A binder for this site had to cover a largely nonpolar surface of leucine, valine and aromatic side chains while accommodating the charged groups scattered among them. The target was a winged helix DNA-binding domain-containing protein, possibly just one domain of it, from unclassified Candidatus Micrarchaeota. All structures and binding effects described here were computed, not measured.

Target sequence: MTDFLEVVEGSHTLNPKIFSLARLELLGVLVALGGDGATFTDFKVLDLSDGALHSNLKALKEMGYVNEDKVELNKKELTRYKVTRSGAEEFFRAKEWLKKFVEVF

Starting binder: MKFFENLSKEEREKVKRKSKKLYKKLEEWQEELEKHIPQLKKNYKKAKESGNKEMAKKTKKILDFLLELYDIVKKAIEKLKELL

This is the structural model for those sequences.
Amino acid sequence: MTDFLEVVEGSHTLNPKIFSLARLELLGVLVALGGDGATFTDFKVLDLSDGALHSNLKALKEMGYVNEDKVELNKKELTRYKVTRSGAEEFFRAKEWLKKFVEVF
Amino acid sequence: MKFFENLSKEEREKVKRKSKKLYKKLEEWQEELEKHIPQLKKNYKKAKESGNKEMAKKTKKILDFLLELYDIVKKAIEKLKELL
């Protein structure tokens, strides 16, 4: 049984820098894709601008929630993004908070 | 809901204030997801029709995630309306 006041106060423990739709979408996509990760082209299915993708991916990298490596596809080197352990944990913390909020009320 | 019956006046006001802030944020998210999801469904269909199996597989995983997020957001908005 979750304390009603505790759930409301729990919003203060979330990282506000990733509690936005764009950043949760990017983290959630990477979690959903798992070890396969995503190239920049894969993210374009989200219908976000190139600028929004670059800016938010850069921010998530700076926070340590996303890292990148190189992958070769059809003789071309591409950047591949993956969620880090801390990025996945922060994403799940935010998602579970929203689910508890729904379930408590 | 019985949860409010056990809260002090100050606690009820705090819950309502934070709930209003969350409600505004989630309304914006709902609006954006309602734009993103139809486009993603279209992209999934295009990937399937073009025979790009790898893109179709990735797009389906992304679509399933966004649909889950959308469901949570919608339910949270409905609950917040009951509080406000």
């Amino acid at each position: 049984m979750t304390d009603f006041l505790e759930v409301v106060e729990g919003s203060h423990t979330l990282n506000p820098k990733i509690f936005s739709l764009a950043r949760l979408e990017l983290l959630g996509v990477l979690v959903a894709l798992g070890g396969d990760g995503a190239t920049f082209t894969d993210f374009k299915v989200l219908d976000l601008s190139d600028g929004a993708l670059h800016s938010n991916l850069k921010a998530l990298k700076e926070m340590g929630y996303v890292n990148e490596d190189k992958v070769e596809l059809n003789k071309k080197e591409l950047t591949r993004y993956k969620v880090t352990r801390s990025g996945a944990e922060e994403f799940f913390r935010a998602k579970e908070w929203l689910k508890k909020f729904v379930e408590v009320f | 809901m019985k949860f409010f019956e056990n809260l002090s006046k100050e606690e009820r006001e705090k819950v309502k204030r934070k709930s209003k802030k969350l409600y505004k944020k989630l309304e914006e998210w709902q609006e954006e997801l309602e734009k993103h999801i139809p486009q993603l469904k279209k992209n999934y269909k295009k990937a399937k029709e073009s025979g790009n199996k790898e893109m179709a597989k990735k797009t389906k995983k992304i679509l399933d995630f966004l649909l889950e997020l959308y469901d949570i957001v919608k339910k949270a908005i409905e609950k917040l309306k009951e509080l406000l």

The binder was an 84-residue minibinder with two helices. Each mutant was made from, and compared with, the best binder so far, called the baseline. Mutations were carried forward only when a mutant became the baseline.

## Mutant 1

Glutamate in place of Leu22, asparagine in place of Met55 and valine in place of Leu83 were predicted to impair binding. Glu22 still lay against the target's Trp97 and Phe101, but a carboxylate is costly to bury against aromatic rings, a plausible cause. Asn55 lost a marginal contact, and Val83 kept target Phe4 but no longer reached Phe105.

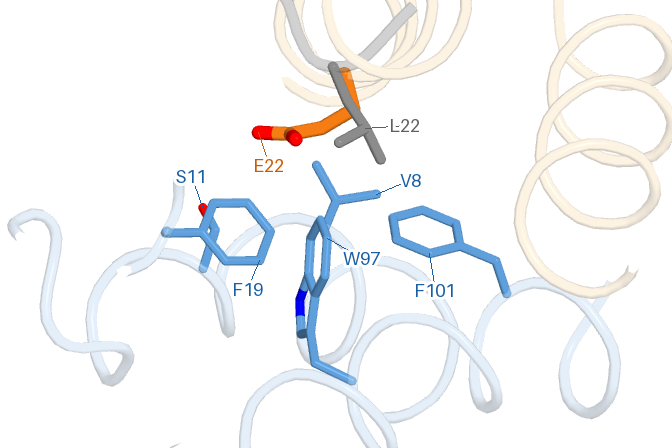
Glutamate (orange) in place of Leu22 (gray), with target residues in blue, including Trp97 and Phe101. Throughout, dashed lines are the polar contacts of just the one model drawn; the text counts only contacts that most of the models share.

## Mutant 2

Computed binding went down with arginine in place of Leu7, serine in place of Phe65 and tryptophan in place of Glu68. Phe65, on the second helix, had covered the target's Glu25, Gly28, Val29 and Phe91, a patch that serine was too small to fill. Trp68 traded a salt bridge with target Lys95 for packing. These losses apparently outweighed Arg7's new salt bridge to target Asp3.

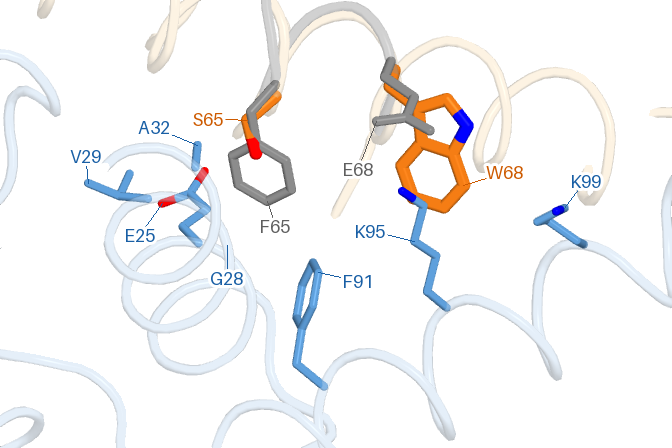
Serine in place of Phe65 and tryptophan in place of Glu68, near target Gly28, Val29, Phe91 and Lys95.

## Mutant 3

With aspartate in place of Val15 and threonine in place of Ile62, computed binding fell. Position 15 lost its packing against target Phe4 and brought a negative charge close to target Glu9. The smaller, more polar Thr62 held target Val29 but lost Val45. Either loss of nonpolar contact could have been responsible.

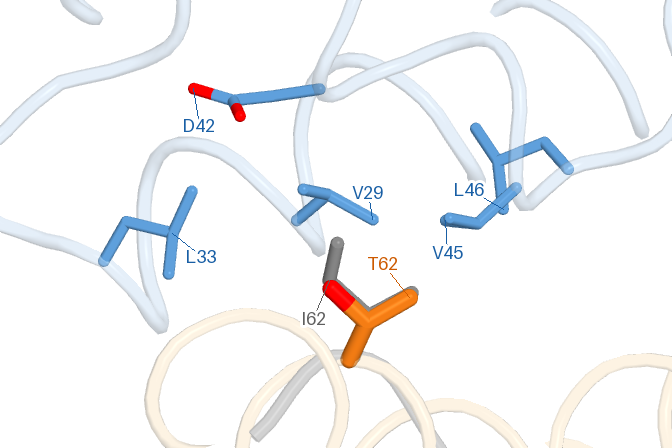
Threonine in place of Ile62, near target Val29 and Val45.

## Mutant 4

Valine in place of Leu40, tyrosine in place of Lys58 and isoleucine in place of Leu69 sent computed binding sharply down. Tyr58 gained packing on target Val45 and a hydrogen bond to the backbone of Asp42, but forfeited the salt bridge to that aspartate. Val40 only grazed target Val45, and Ile69 lost a faint contact with target Leu21. No single cause could be isolated.

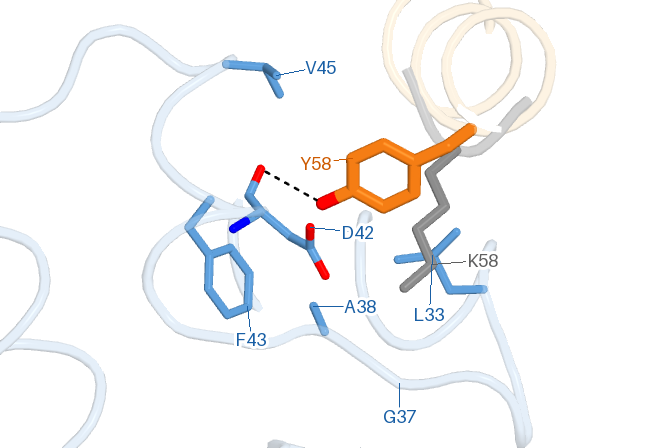
Tyrosine in place of Lys58, beside target Leu33, Asp42 and Val45.

## Mutant 5

Alanine in place of Leu69 and lysine in place of Ala76 were predicted to impair binding severely. Ala76 had only brushed target Phe101 and Val102. Lysine there formed hydrogen bonds to the backbone of target Leu98, Lys99 and Phe101, but these may not have repaid the cost of burying its charge. Ala69 had no stable target contact and may have left a gap within the binder.

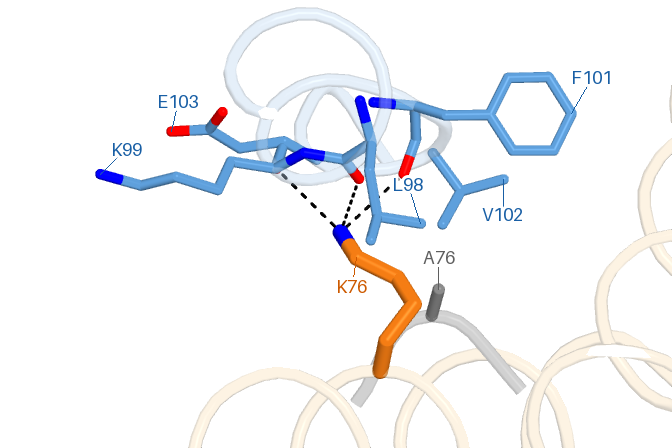
Lysine in place of Ala76, beside target Leu98, Lys99 and Phe101.

## Mutant 6

Computed binding dropped for glutamine in place of Lys25, methionine in place of Leu26 and glutamate in place of Lys61. Gln25 added a hydrogen bond to the backbone of target Phe19, and Met26 settled against target Leu98. Glu61, however, lost most of the packing that lysine's long chain had provided on target Leu33, making it the likeliest liability.

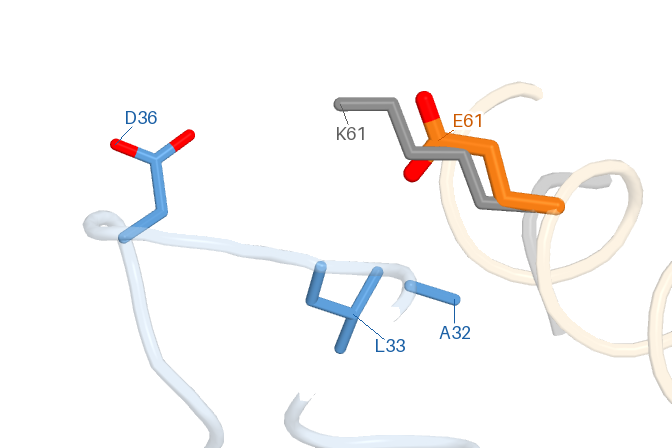
Glutamate in place of Lys61, near target Ala32, Leu33 and Asp36.

## Mutant 7

Valine in place of Ile72, phenylalanine in place of Leu80 and valine in place of Leu83 together lowered computed binding. Val72 kept target Leu98 and gained Val102, but lost Lys95 and Lys99, whose carbon chains also offer packing surface. Phe80 added target Phe4 to its contact with Phe101, while Val83 lost Phe105. Nearby, binder Leu22 slipped off target Phe101.

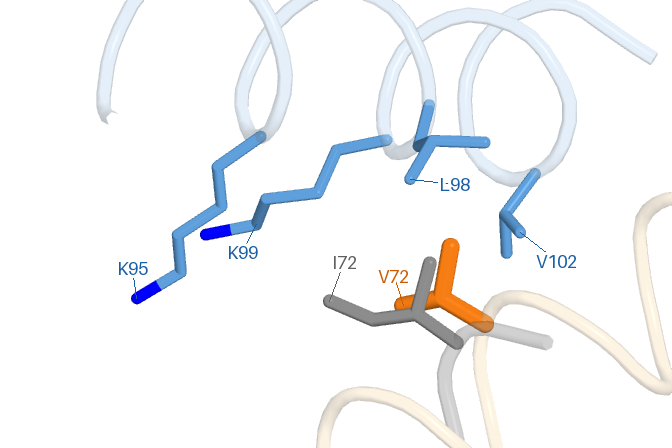
Valine in place of Ile72, among target Lys95, Leu98, Lys99 and Val102.

## Mutant 8

Leucine in place of Phe3 and glutamine in place of Lys25 left computed binding about the same. In the binder's opening loop, Leu3 kept target Phe4 and exchanged Val104 for Met1, suggesting that an aromatic ring was dispensable there. Gln25 again bonded to the backbone of target Phe19, without evident benefit.

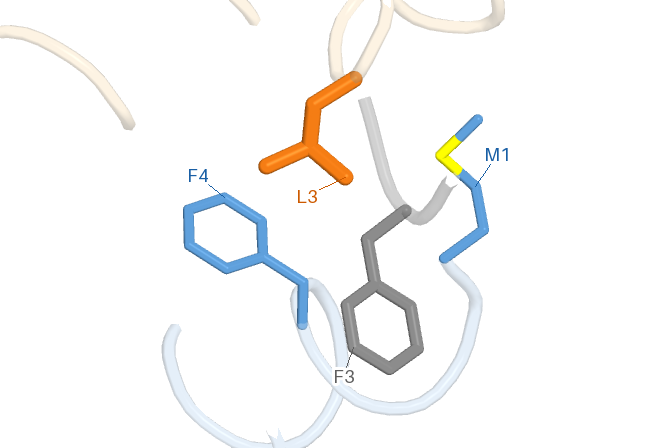
Leucine in place of Phe3, near target Met1 and Phe4, with the old binder overlaid on the new pose.

## Mutant 9

Phenylalanine in place of Glu11 and valine in place of Leu69 brought a large fall in computed binding. Phe11 packed against target Leu5, as glutamate had, and Val69 lost only a slight contact. Elsewhere on the second helix, Ile62 lost target Val45 and Phe65 lost target Glu25. Leu69 may therefore have helped position the helix, though the contacts did not establish this.

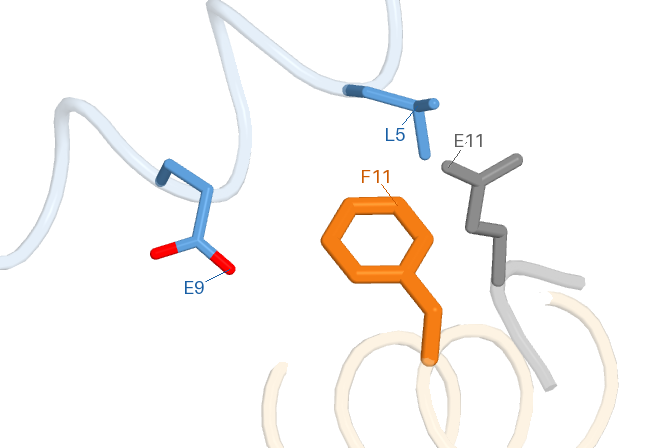
Phenylalanine in place of Glu11, near target Leu5 and Glu9.

## Mutant 10

The combination of methionine in place of Val15, tyrosine in place of Lys18 and asparagine in place of Glu32 was predicted to impair binding. Met15 moved from target Phe4 to Leu5 and Val8. Tyr18 kept target Val8 but hydrogen-bonded to Ser11 instead of His12, and Asn32 stayed on target Leu21. These exchanges did not clearly explain the decline.

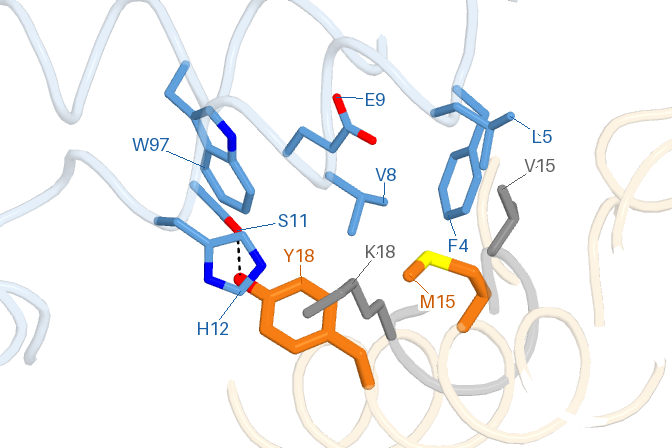
Tyrosine in place of Lys18 and methionine in place of Val15, near target Phe4, Leu5, Val8, Ser11 and His12.

## Mutant 11

Computed binding went down steeply with threonine in place of Leu26 and tyrosine in place of Ile62. Thr26 lost a light contact with target Leu98. Tyr62 kept target Val29 but reached Leu46 and Leu48 instead of Val45, while binder Leu40 and Lys61 lost their original partners. The ring may have been too bulky for a space that suited isoleucine.

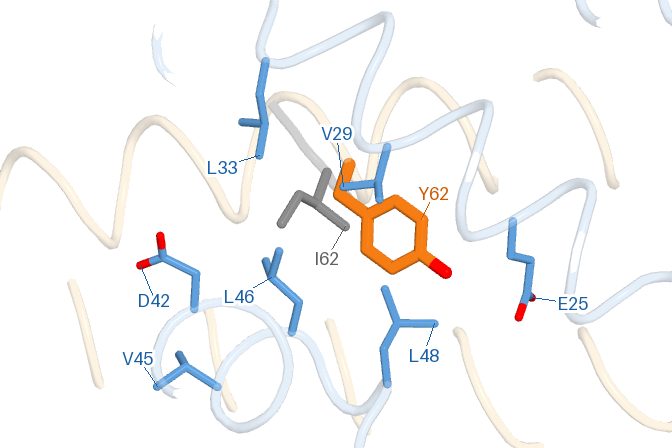
Tyrosine in place of Ile62, among target Val29, Val45, Leu46 and Leu48.

## Mutant 12

Isoleucine in place of Val15, phenylalanine in place of Leu80 and valine in place of Leu83 made little difference to computed binding. Ile15 preserved the packing on target Phe4, and positions 80 and 83 behaved as in mutant 7. Since the two mutants shared those mutations, either Val72 had been harmful there or Ile15 compensated here.

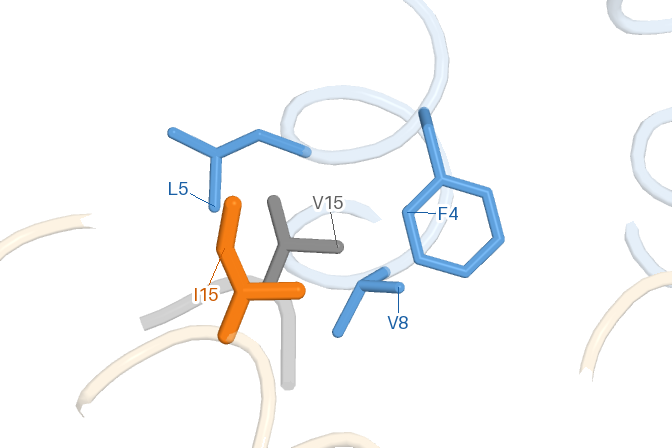
Isoleucine in place of Val15, near target Phe4, Leu5 and Val8.

## Mutant 13

Arginine in place of Gln39, histidine in place of Leu69 and lysine in place of Leu80 were predicted to impair binding greatly. Arg39 gained a salt bridge with target Asp47, but the charged Lys80 left target Phe101, and His69 only skimmed target Leu98. Binder His36 also lost its hydrogen bond to target Glu25. Every replacement of Leu69 had now accompanied a large decline, although always alongside other mutations.

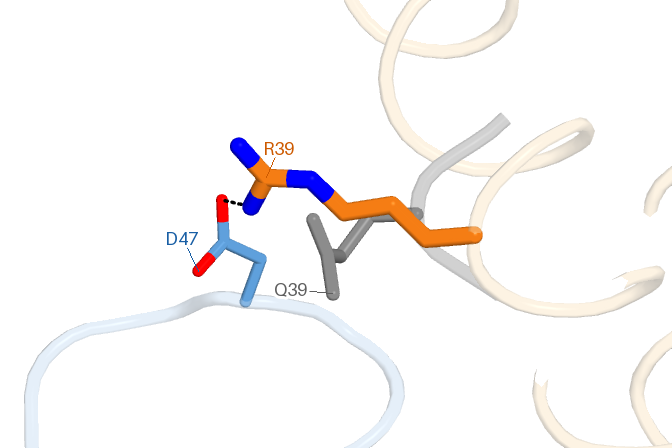
Arginine in place of Gln39, beside target Asp47.

## Mutant 14

Asparagine in place of Met1, tyrosine in place of Lys14 and asparagine in place of Gln39 were predicted to improve binding. Lys14 had formed a salt bridge with target Glu9. Tyrosine instead laid its ring on target Leu5 and Val8 and hydrogen-bonded to Glu9 and His12, suiting both the nonpolar and polar parts of that patch. Asn39 gained a hydrogen bond to target Asp47, while Asn1 lost target Phe105. Tyr14 looked the likeliest contributor, and all three mutations entered the new baseline.

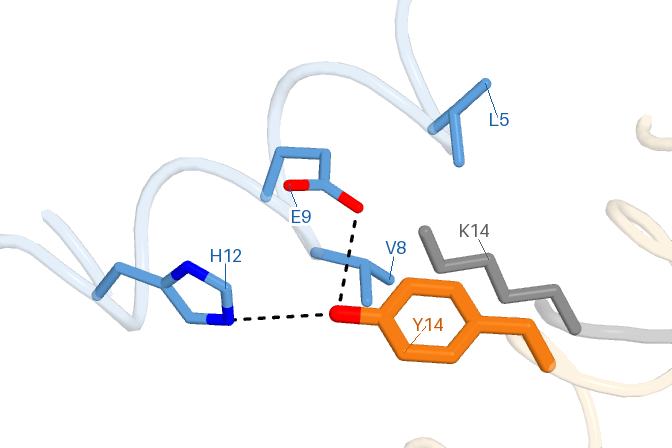
Tyrosine in place of Lys14, beside target Leu5, Val8, Glu9 and His12.

## Mutant 15

With phenylalanine in place of Lys18 and glycine in place of Lys79, computed binding went up. In the baseline, Lys18 had packed only against target Val8, whereas Phe18 also reached Ser11 and Trp97, probably covering that surface better. Tyrosine at this position in mutant 10 had not engaged Trp97. Gly79 shed only glancing contacts, and neighboring Leu80 gained target Phe105. Both mutations were carried forward.

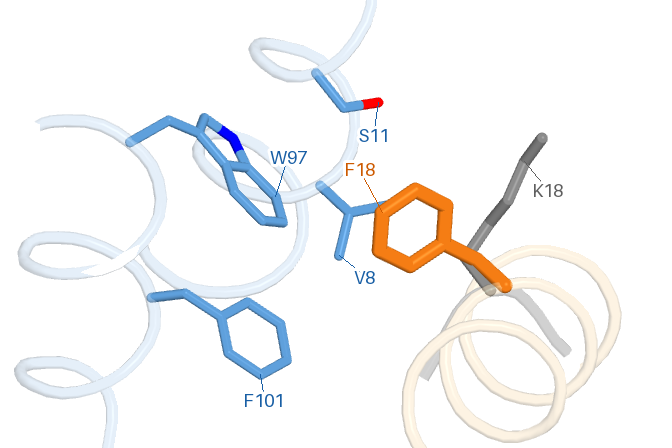
Phenylalanine in place of Lys18, near target Val8, Ser11 and Trp97.

## Mutant 16

Computed binding was essentially unchanged by glutamine in place of Lys16 and glutamine in place of Lys25. Position 16 had no lasting target contact before or after. Gln25 once more bonded to the backbone of target Phe19, perhaps merely replacing a bond to water. This reinforced the suspicion that another mutation had caused the decline in mutant 6.

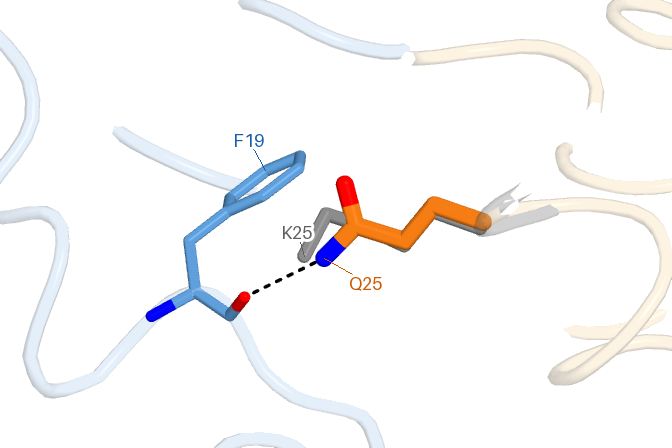
Glutamine in place of Lys25, beside target Phe19.

## Mutant 17

Phenylalanine in place of Leu26, alanine in place of Leu40 and valine in place of Leu83 raised computed binding. Leu26 had scarcely reached target Leu98, while the larger Phe26 packed against both Leu98 and Phe101. Ala40 largely withdrew from target Val45, but binder Asn39 now packed there and bonded to its backbone. Val83 touched target Phe105 as well as Phe4, unlike in earlier mutants, so its fit seemed to depend on context. All three mutations joined the baseline, their separate contributions unresolved.

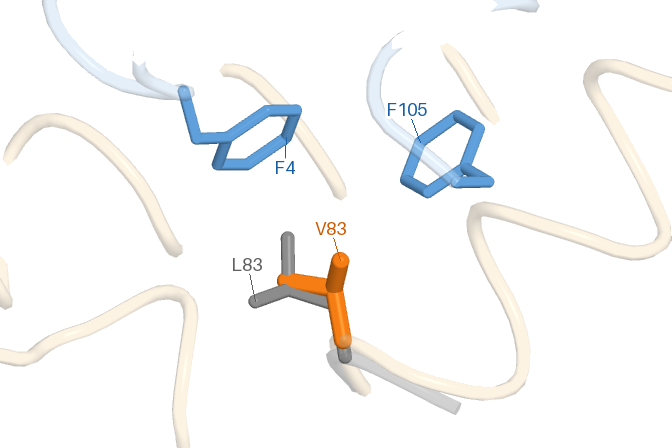
Valine in place of Leu83, near target Phe4 and Phe105.

## Mutant 18

Isoleucine in place of Tyr14, glycine in place of Val15 and leucine in place of Lys58 drove computed binding far down. Ile14 lost target Leu5 and Val8, and Gly15 retained only a trace of valine's packing on target Phe4 and Leu5. Glycine may also have loosened the first helix. Leu58 still packed against target Leu33 and Asp42 but could not form the salt bridge.

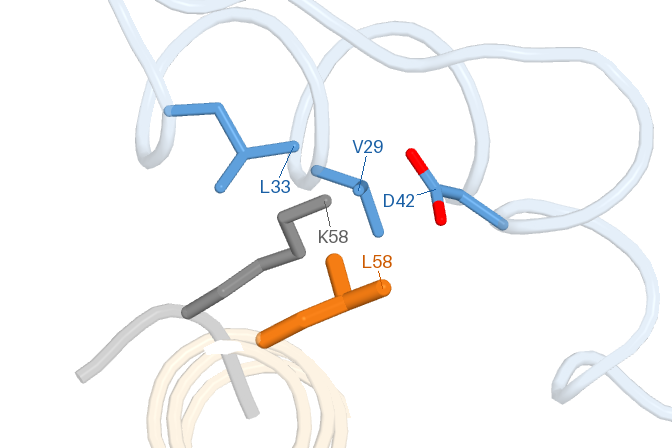
Leucine in place of Lys58, near target Val29, Leu33 and Asp42.

## Mutant 19

Lysine in place of Glu10, leucine in place of Ile72 and lysine in place of Glu78 left computed binding roughly level. Neither charge reversal involved a persistent target contact. Leu72 kept target Leu98 and added Lys99, apparently serving about as well as isoleucine. The baseline stayed as it was.

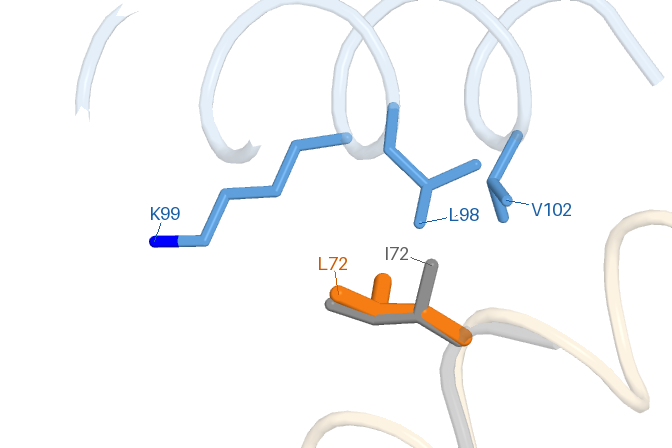
Leucine in place of Ile72, near target Leu98, Lys99 and Val102.

## What the predictions favored

The best design was mutant 17, which combined its own mutations with those of mutants 14 and 15. It was predicted to bind far better than the starting binder, with a confidently modelled interface.

Final binder: NKFFENLSKEEREYVKRFSKKLYKKFEEWQEELEKHIPNAKKNYKKAKESGNKEMAKKTKKILDFLLELYDIVKKAIEGLKEVL

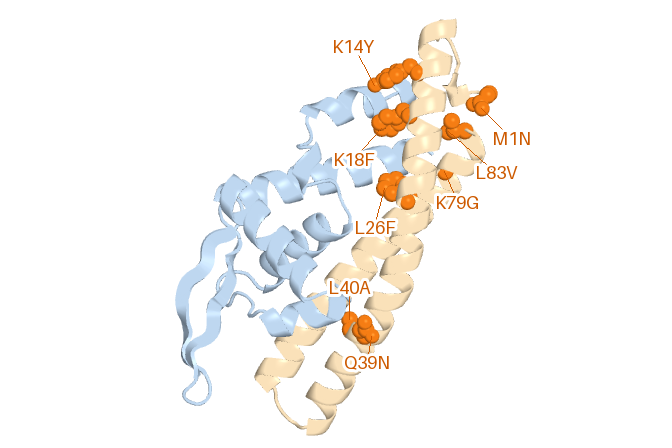
The final complex, with the target pale blue, the binder pale orange and side chains that differ from the start as orange spheres.

On the binder's first helix, the predictions favored aromatic side chains: Tyr14 over target Leu5 and Val8, Phe18 against target Trp97, and Phe26 against target Leu98 and Phe101. Each arrived with other mutations, so its individual value remained an inference. Valine or isoleucine suited position 15, and Leu22 provided nonpolar cover for target Trp97 and Phe101. Binder Trp29 and His36 held the region around target Leu21 and Glu25 but were never varied.

On the second helix, the predictions favored a large nonpolar ring at 65, a medium aliphatic side chain at 62, isoleucine or leucine at 72, a small residue at 76, and nonpolar residues at 80 and 83. They also favored keeping Leu69, despite its slight target contact, along with Lys61 and the salt bridges from Lys58 to target Asp42 and from Glu68 to target Lys95.

The changes to avoid, on this computed evidence, were charges at the nonpolar positions 15, 22, 76 and 80, a bulky ring at 62, and loss of side-chain bulk at 14, 15 or 65. An extra hydrogen bond or salt bridge was no reliable gain, particularly when established packing was lost elsewhere.